# Fitting a minibinder to a split barrel protein

A tyrosine at the end of a helix, next to a loop that begins with another tyrosine, marks the site studied here. It belongs to the target, a general stress protein FMN-binding split barrel domain-containing protein from Bacillota. The binder is a helical minibinder of 68 residues.

Target sequence: MEQQTKEAIIKLIENSRDAIACSIDSDGFPNAKNMFKIKHEGLKTFWFSTNTSAIRTSQWMHNSKSCIYFLDAEDFHGLMLTGHMKVFLDDETKQNFWKEGDEQYYPLGPTDPDYCMLCFTAEKGNYYHGLQKHLFSVEELQDYNRHAL

Starting binder: MLSPEEEQAAYERSPEYQNEVRKAAMEQRSAALRARGGNIGQPPSSLSPADAEEREALLPYIFNNSDD

In silico complex, binder last:
């Protein structure tokens, strides 16, 4: 994969505050929801927060297979990352991501039982730019991403 | 055994009740933004500074914390 393409993928992620996150329901159908990204680490890990009671949280607890999608339709860029979504219910993880003002979303504070963290770990990518497509393993790009970020 | 007042107080501390209060507050904030002629779909540069800030607070709720 060309250096310019690797930089474009990273830029698309960095310029995106949200991603479409996908889950598998009990009937085996894909479900999708737009989610605000809390934090990411290169192309490898992406953090979100949500309600423990949410339907998608239950779906990921039952089946961790997931993908996230980033779209810039204006410049004809699209990135699908395939991997796994893990739900974190422990107070230590929840406290680590808690920020002042988050009580407007989780009114009982950093130990609110309806507050949980989600961590998506990416394994494979599919990137398009215009008419070109690039399939890649996230592990193969990991050394580049660490040096570029 | 809990009295009716004690049962209601326990419910009002529950995550279920607190989530309903949060939803109502966020819907009220969203409706207020719309009443001022703004909305979530507008680019931030087209909004007053105060309305742009309100949009930024409402987006995470809409995306992550609203019902599916």
């Amino acid at each position: 994969m060309e250096q310019q393409t690797k930089e474009a993928i990273i830029k698309l992620i960095e310029n995106s505050r949200d991603a479409i996150a996908c889950s598998i329901d009990s009937d085996g159908f894909p479900n999708a929801k737009n989610m605000f990204k809390i934090k990411h680490e290169g192309l490898k890990t992406f953090w979100f927060s949500t309600n423990t009671s949410a339907i998608r949280t239950s779906q990921w607890m039952h089946n961790s297979k997931s993908c996230i999608y980033f779209l810039d339709a204006e410049d004809f860029h699209g990135l699908m990352l395939t991997g796994h979504m893990k739900v974190f219910l422990d107070d230590e993880t929840k406290q680590n991501f808690w920020k002042e003002g988050d009580e407007q979303y989780y009114p009982l504070g950093p130990t609110d039982p309806d507050y949980c963290m989600l961590c998506f770990t990416a394994e494979k990518g599919n990137y398009y730019h215009g008419l070109q497509k690039h399939l890649f393993s996230v592990e193969e790009l990991q050394d580049y991403n660490r040096h570029a970020l | 055994m809990l009295s009716p007042e004690e049962e209601q107080a326990a419910y009002e501390r529950s995550p279920e009740y607190q989530n309903e209060v949060r939803k109502a507050a966020m819907e009220q904030r969203s409706a207020a933004l719309r009443a001022r002629g703004g909305n979530i779909g507008q680019p931030p540069s087209s909004l007053s500074p105060a309305d742009a800030e309100e949009r930024e607070a409402l987006l995470p709720y809409i995306f992550n914390n609203s019902d599916d």

Every structure and outcome here comes from computer prediction, with no laboratory measurement behind it. Each step makes one or two swaps in the binder and compares the result with the baseline, the best design so far. Swaps carry forward only when they improve on it.

## Helix 3 and its neighbours

Problem: What happens when Leu59, in helix 3, changes to Trp?

Solution: Predicted affinity is about unchanged, so Leu59 stays. Leucine only grazes target Arg17, whereas tryptophan hydrogen-bonds to target Asp18 and rests against it and Phe36. However, binder Phe63 loses target Phe36 and binder Asn64 loses target Met35, which may cancel the gain.

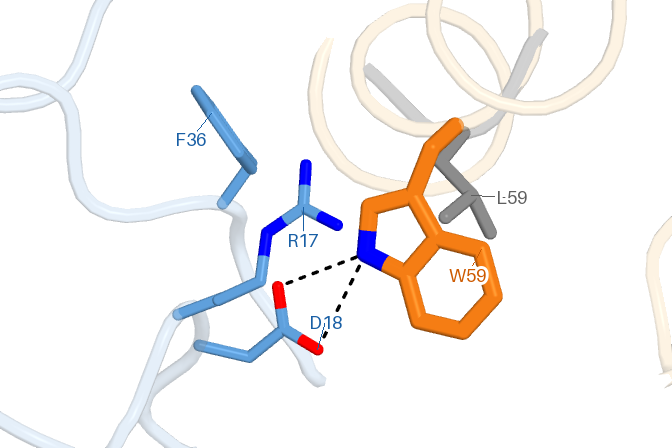
Leu59 to Trp, with the old side chain gray, the new one orange, and target Arg17, Asp18 and Phe36 blue. Here and below, any dashes link polar atoms that lie close in one sampled model; the text goes by what most predictions agree on, which may be fewer bonds.

Problem: How does helix 3 respond to Tyr61 to Asn with Phe63 to Gln?

Solution: Predicted affinity falls sharply. In the baseline, Tyr61 lies against target Tyr105, and Phe63 against target Asp18, Asn34 and Phe36. Small amides probably cannot replace those broad rings, though the variant has no reliable pose to inspect.

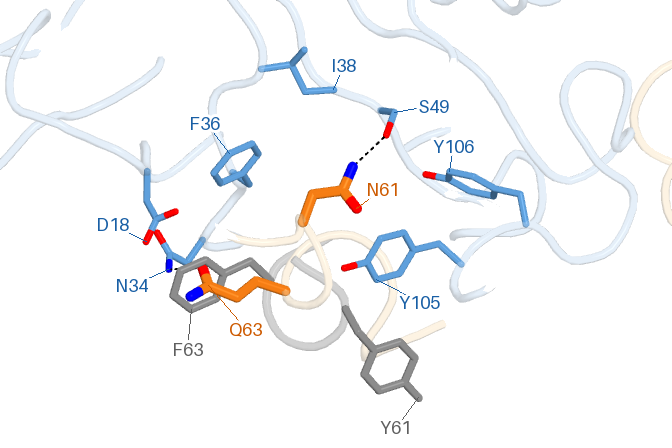
Tyr61 to Asn and Phe63 to Gln, near target Asp18, Asn34, Phe36 and Tyr105.

Problem: Where helix 3 becomes the tail, what do Asn65 to Gly and Ser66 to Asp do?

Solution: The modelled interaction gets weaker. Glycine removes a side chain that hydrogen-bonds to target Asn51 and Tyr106, while Ser66 only brushes target Lys33. The lost asparagine is a plausible cause, but the swaps are not separated and the new pose is uncertain.

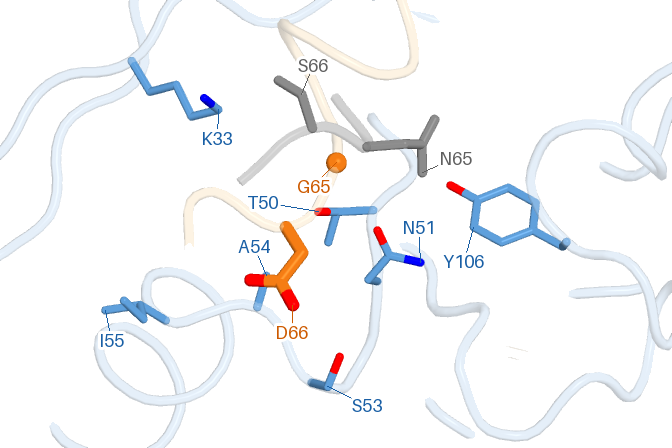
Asn65 to Gly and Ser66 to Asp, near target Lys33, Asn51 and Tyr106.

Problem: What does one added hydroxyl do, in Phe63 to Tyr?

Solution: Predicted affinity rises, and Tyr63 joins the baseline. The ring still lies against target Asn34 and Phe36 but leaves Asp18, and binder Asp68 loses its salt bridge to target Lys33. A hydroxyl may suit this partly polar patch, but the contacts do not explain the gain.

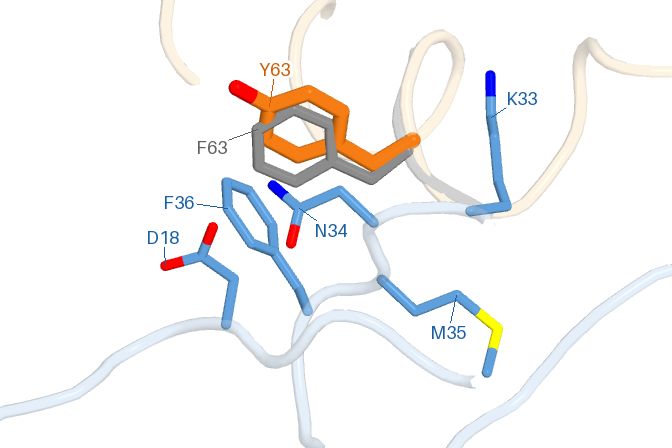
Phe63 to Tyr, beside target Asp18, Lys33, Asn34 and Phe36.

## Around the target's paired tyrosines

Problem: What follows from Ala25 to Val in helix 2, together with Asn65 to Met?

Solution: The design ranks higher, and both swaps are kept. Neither residue at position 25 touches the target steadily. Met65 trades asparagine's hydrogen bonds for packing against both target Tyr105 and Tyr106, a natural setting for a flexible, nonpolar chain. Binder Arg22 also gains a salt bridge to target Asp114, as binder Asn19 shifts from that residue to target Asn51. Either swap could contribute.

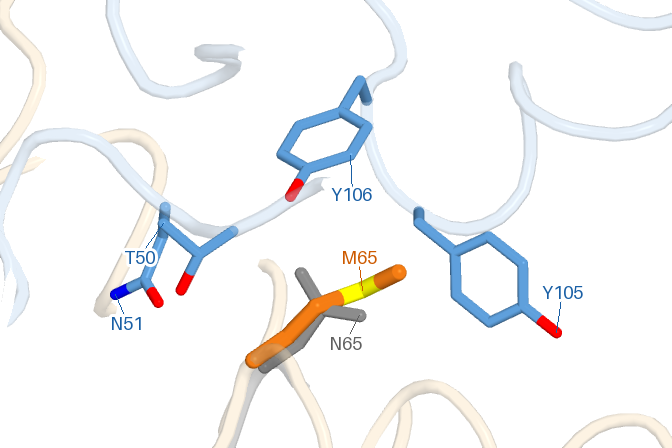
Asn65 to Met, beside target Asn51, Tyr105 and Tyr106.

Problem: How do Arg22 to Val in helix 2 and Ala57 to Gly in helix 3 fare?

Solution: The predicted effect is strongly negative, and the binder cannot be placed with confidence. Arg22 lies against both target tyrosines, hydrogen-bonds to the Tyr105 backbone and pairs with Asp114. Valine lacks that reach and charge. Ala57 bonds to target Tyr105 through its backbone, which glycine retains but may loosen.

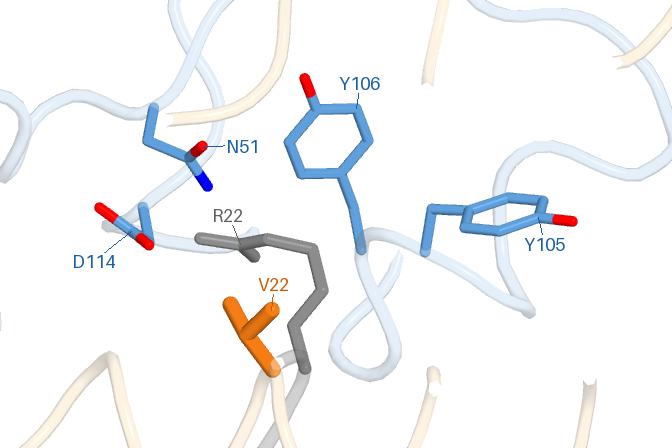
Arg22 to Val, near target Tyr105, Tyr106 and Asp114.

Problem: What does Met65 to Gln do, changing polarity at similar length?

Solution: Predicted affinity decreases greatly. Glutamine still touches both target tyrosines and even hydrogen-bonds to the Tyr105 backbone. Yet binder Arg22 loses its own bond to that backbone, and binder Asn19 its bond to target Asn51. Despite new contacts elsewhere, the amide seems to disturb a polar network that methionine leaves intact.

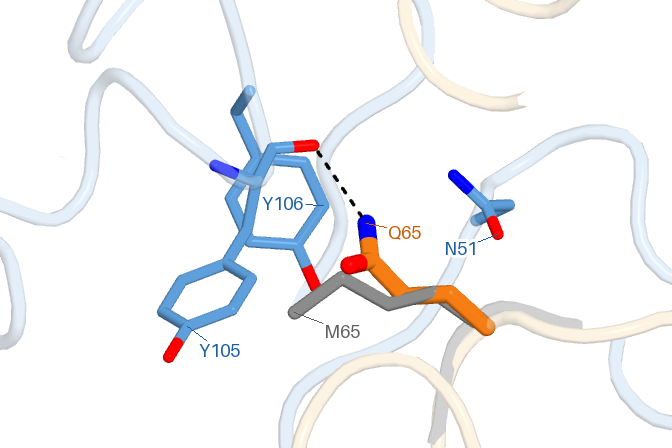
Met65 to Gln, beside target Asn51, Tyr105 and Tyr106.

Problem: What comes of Arg13 to Val in helix 1, with Arg22 to Gly?

Solution: This variant ranks far lower. Position 13 gives up only a faint touch on target Pro113. Gly22 merely skims target Pro107, with arginine's packing, hydrogen bond and salt bridge all gone. That looks like the larger loss, although binder Pro60 also leaves target Phe36.

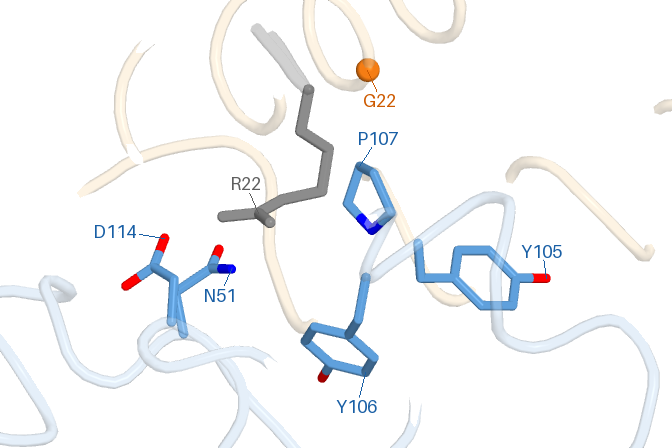
Arg22 to Gly, near target Tyr105, Tyr106, Pro107 and Asp114.

Problem: Where does Arg22 to Val lead when paired with Tyr63 to Asn?

Solution: The modelled interaction gets much weaker, with no dependable pose. Valine cannot form the salt bridge to target Asp114, and asparagine has no ring to lay against target Asn34 and Phe36. With both patches altered, the cost cannot be divided between them.

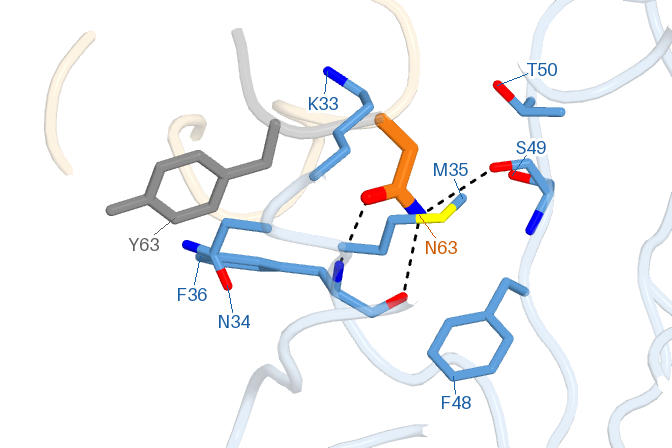
Tyr63 to Asn, near target Lys33, Asn34 and Phe36.

Problem: What is the effect of Tyr11 to Leu in helix 1 and Asn19 to Ser in helix 2?

Solution: Predicted affinity increases, and the pair enters the baseline. Position 11 has no lasting target contact before or after. Ser19 gives up asparagine's hydrogen bond to target Asn51, and binder Arg22 now bonds there, while binder Arg13 reaches the backbone of target Thr111. The smaller serine may make room for Arg22, though neither swap is tested alone.

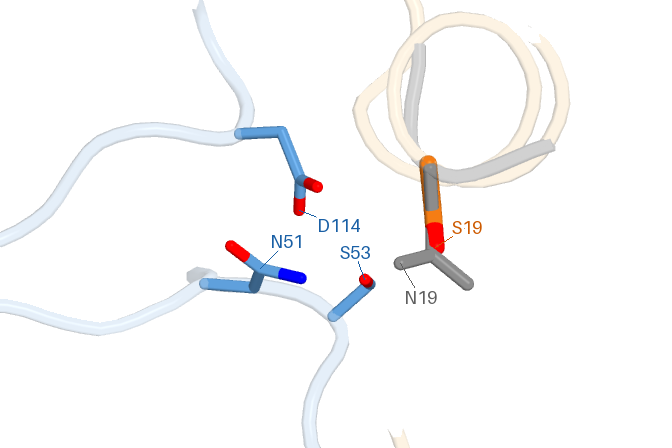
Asn19 to Ser, beside target Asn51, Ser53 and Asp114.

Problem: How do Tyr63 to Arg and Met65 to Gly affect the end of helix 3?

Solution: Predicted affinity falls steeply, and the pose becomes uncertain. The swaps remove the ring on target Asn34 and Phe36 and the nonpolar chain on target Tyr105 and Tyr106. Lost packing is a likely reason, and glycine may also fray the helix.

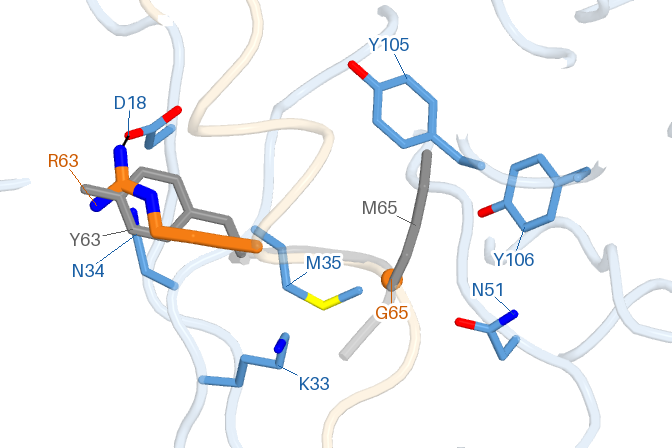
Tyr63 to Arg and Met65 to Gly, near target Lys33, Asn34, Tyr105 and Tyr106.

## The target's Pro113 loop and the polar contacts

Problem: What happens with Pro15 to Phe, early in helix 2, plus Met65 to Asp?

Solution: The design ranks much lower and has no trustworthy pose. Compact Pro15 sits against target Pro113 and Asp114, where phenylalanine may be too bulky. Aspartate, meanwhile, offers a short, charged side chain where methionine covers the target's tyrosines. Either could be costly.

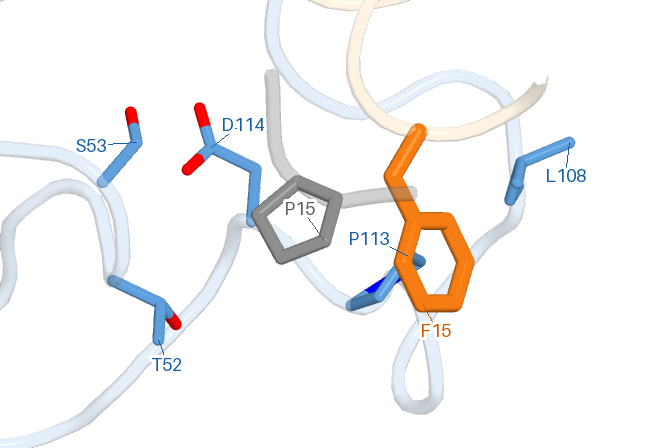
Pro15 to Phe, overlaid on the earlier design's pose, near target Leu108, Pro113 and Asp114.

Problem: How does the binder take Arg13 to Asp with Pro15 to Thr?

Solution: A large decrease in predicted affinity follows. Asp13 lacks arginine's hydrogen bond to the target Thr111 backbone and brings negative charge toward an acidic loop. Thr15 keeps proline's partners and adds target Thr52, but binder Arg22 loses its bond to target Asn51. Both charge and local shape may matter.

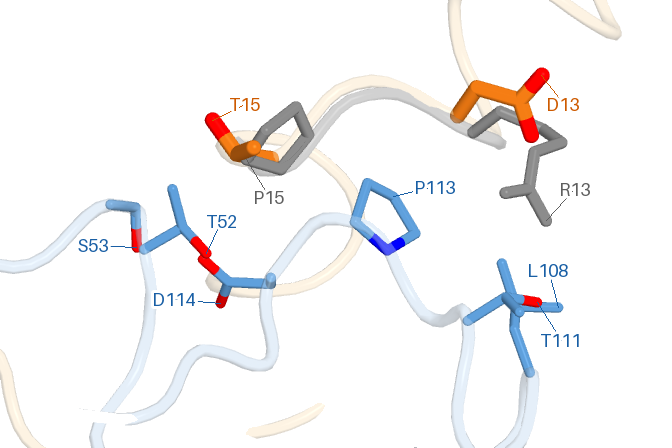
Arg13 to Asp and Pro15 to Thr, near target Thr52, Thr111, Pro113 and Asp114.

Problem: What do Glu12 to Lys in helix 1 and Arg29 to Tyr in helix 2 bring?

Solution: Their predicted effect is heavily negative. Glu12 hardly meets target Leu108, while Arg29 hydrogen-bonds to target Gln104. A rigid tyrosine may miss that bond, and the charge reversal may unsettle the binder itself. Without a reliable pose, the cause stays open.

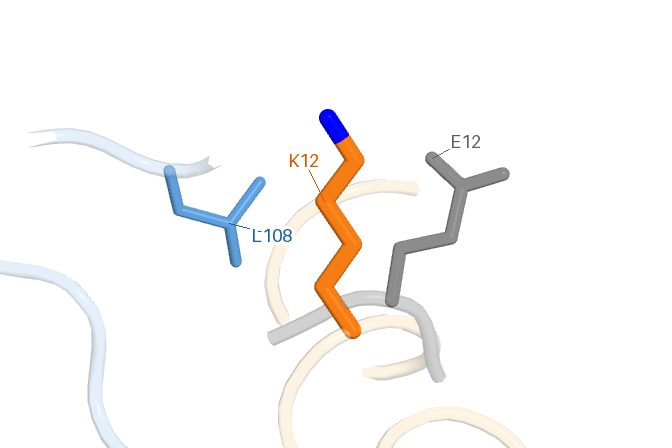
Glu12 to Lys, beside target Leu108.

Problem: What results from Arg22 to Gln together with Glu56 to Tyr in helix 3?

Solution: The modelled interaction becomes far weaker, and no clear placement emerges. Arg22 pairs with target Asp114, and Glu56 with target Arg17. Both replacements can hydrogen-bond but are neutral, so the missing salt bridges are a reasonable explanation.

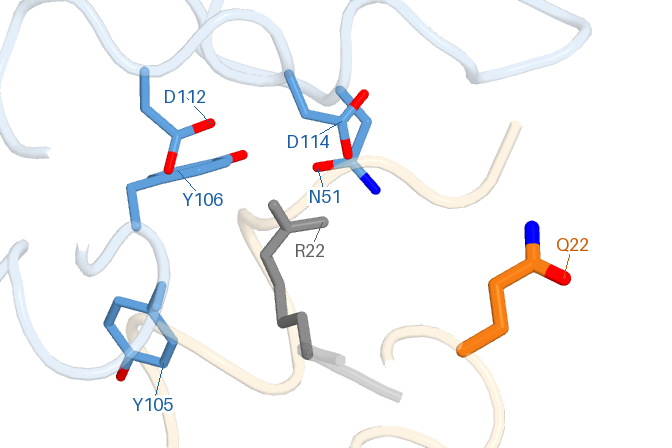
Arg22 to Gln, overlaid on the earlier design's pose, near target Asn51, Tyr105 and Asp114.

Problem: How does Glu56 to Lys fare alongside the reversion of Tyr63 to Phe?

Solution: Predicted affinity drops a long way, leaving the pose in doubt. Lysine replaces the partner of target Arg17 with a like charge, which probably repels it. Phenylalanine keeps a ring for target Asn34 and Phe36 but ranks below tyrosine in the earlier single swap, so both changes may contribute.

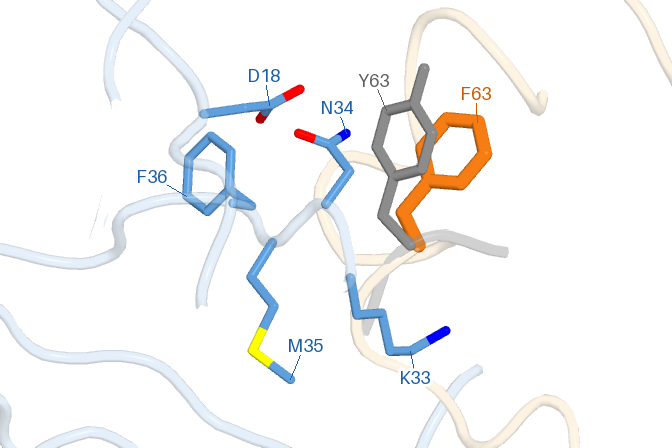
Tyr63 to Phe, near target Lys33, Asn34 and Phe36.

Problem: What does Pro15 to Lys do on its own?

Solution: It ranks far below the baseline. Lysine touches target Thr52 and Pro113 but leaves Asp114, despite their opposite charges. Binder Arg13 and Arg22 lose their bonds to target Thr111 and Asn51, respectively. Proline's rigid ring may position these arginines, an idea that also fits the threonine and phenylalanine variants.

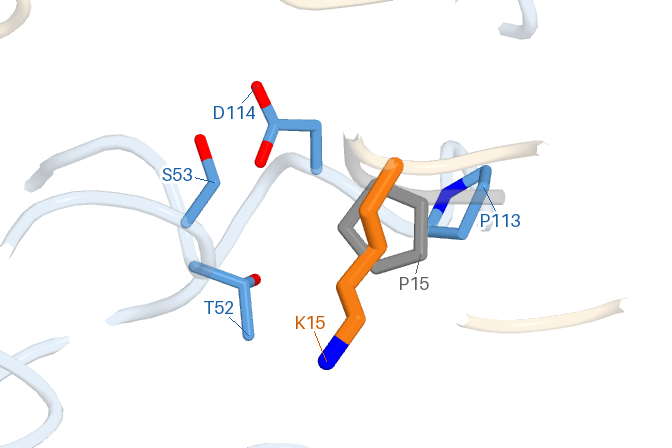
Pro15 to Lys, beside target Thr52, Pro113 and Asp114.

Problem: What happens when Arg22 changes to Trp, with no other swap?

Solution: Predicted affinity falls markedly, and the complex has no convincing pose. Tryptophan could in principle lie against the target's tyrosines, but it cannot form a salt bridge with Asp114 and is unlikely to link Asn51 with the Tyr105 backbone. Like the valine, glycine and glutamine variants, it suggests a need for arginine's combination of length, charge and hydrogen-bond donors.

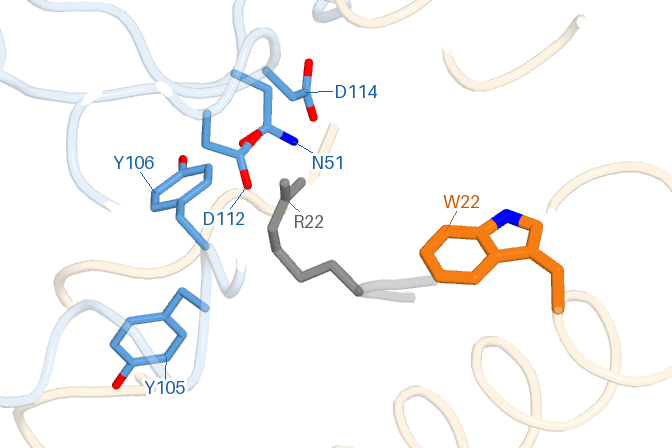
Arg22 to Trp, overlaid on the earlier design's pose, near target Asn51, Tyr105, Tyr106 and Asp114.

## The whole interface

The best design carries Tyr11 to Leu, Asn19 to Ser, Ala25 to Val, Phe63 to Tyr and Asn65 to Met. It ranks far higher than the start, and its interface is predicted with confidence.

Final binder: MLSPEEEQAALERSPEYQSEVRKAVMEQRSAALRARGGNIGQPPSSLSPADAEEREALLPYIYNMSDD

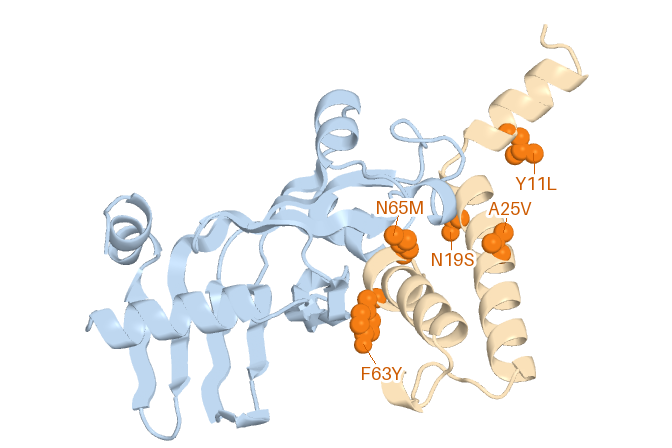
The final complex, with the target pale blue, the binder pale orange and the side chains that differ from the start as orange spheres.

The predictions favor a binder that surrounds target Tyr105 and Tyr106, using arginine at position 22 to reach target Asn51 and Asp114 as well, and nonpolar methionine at 65 to cover the rings. They prefer tyrosine at 63 against target Asn34 and Phe36, and proline at 15 against target Pro113. Binder Pro60 and Asn64 add packing and, for Asn64, hydrogen bonds to the target's strands, but neither is varied. Paired swaps give less direct support for glutamate at 56 facing target Arg17, arginines at 13 and 29, an aromatic ring at 61 and a small residue at 19.

The predictions disfavor replacing binder Arg22 or Pro15, putting glycine or a polar side chain at 65, and, in paired swaps, removing the ring at 63 or placing like charges face to face. They also reward a new contact only sometimes, so judge each one together with the contacts it displaces.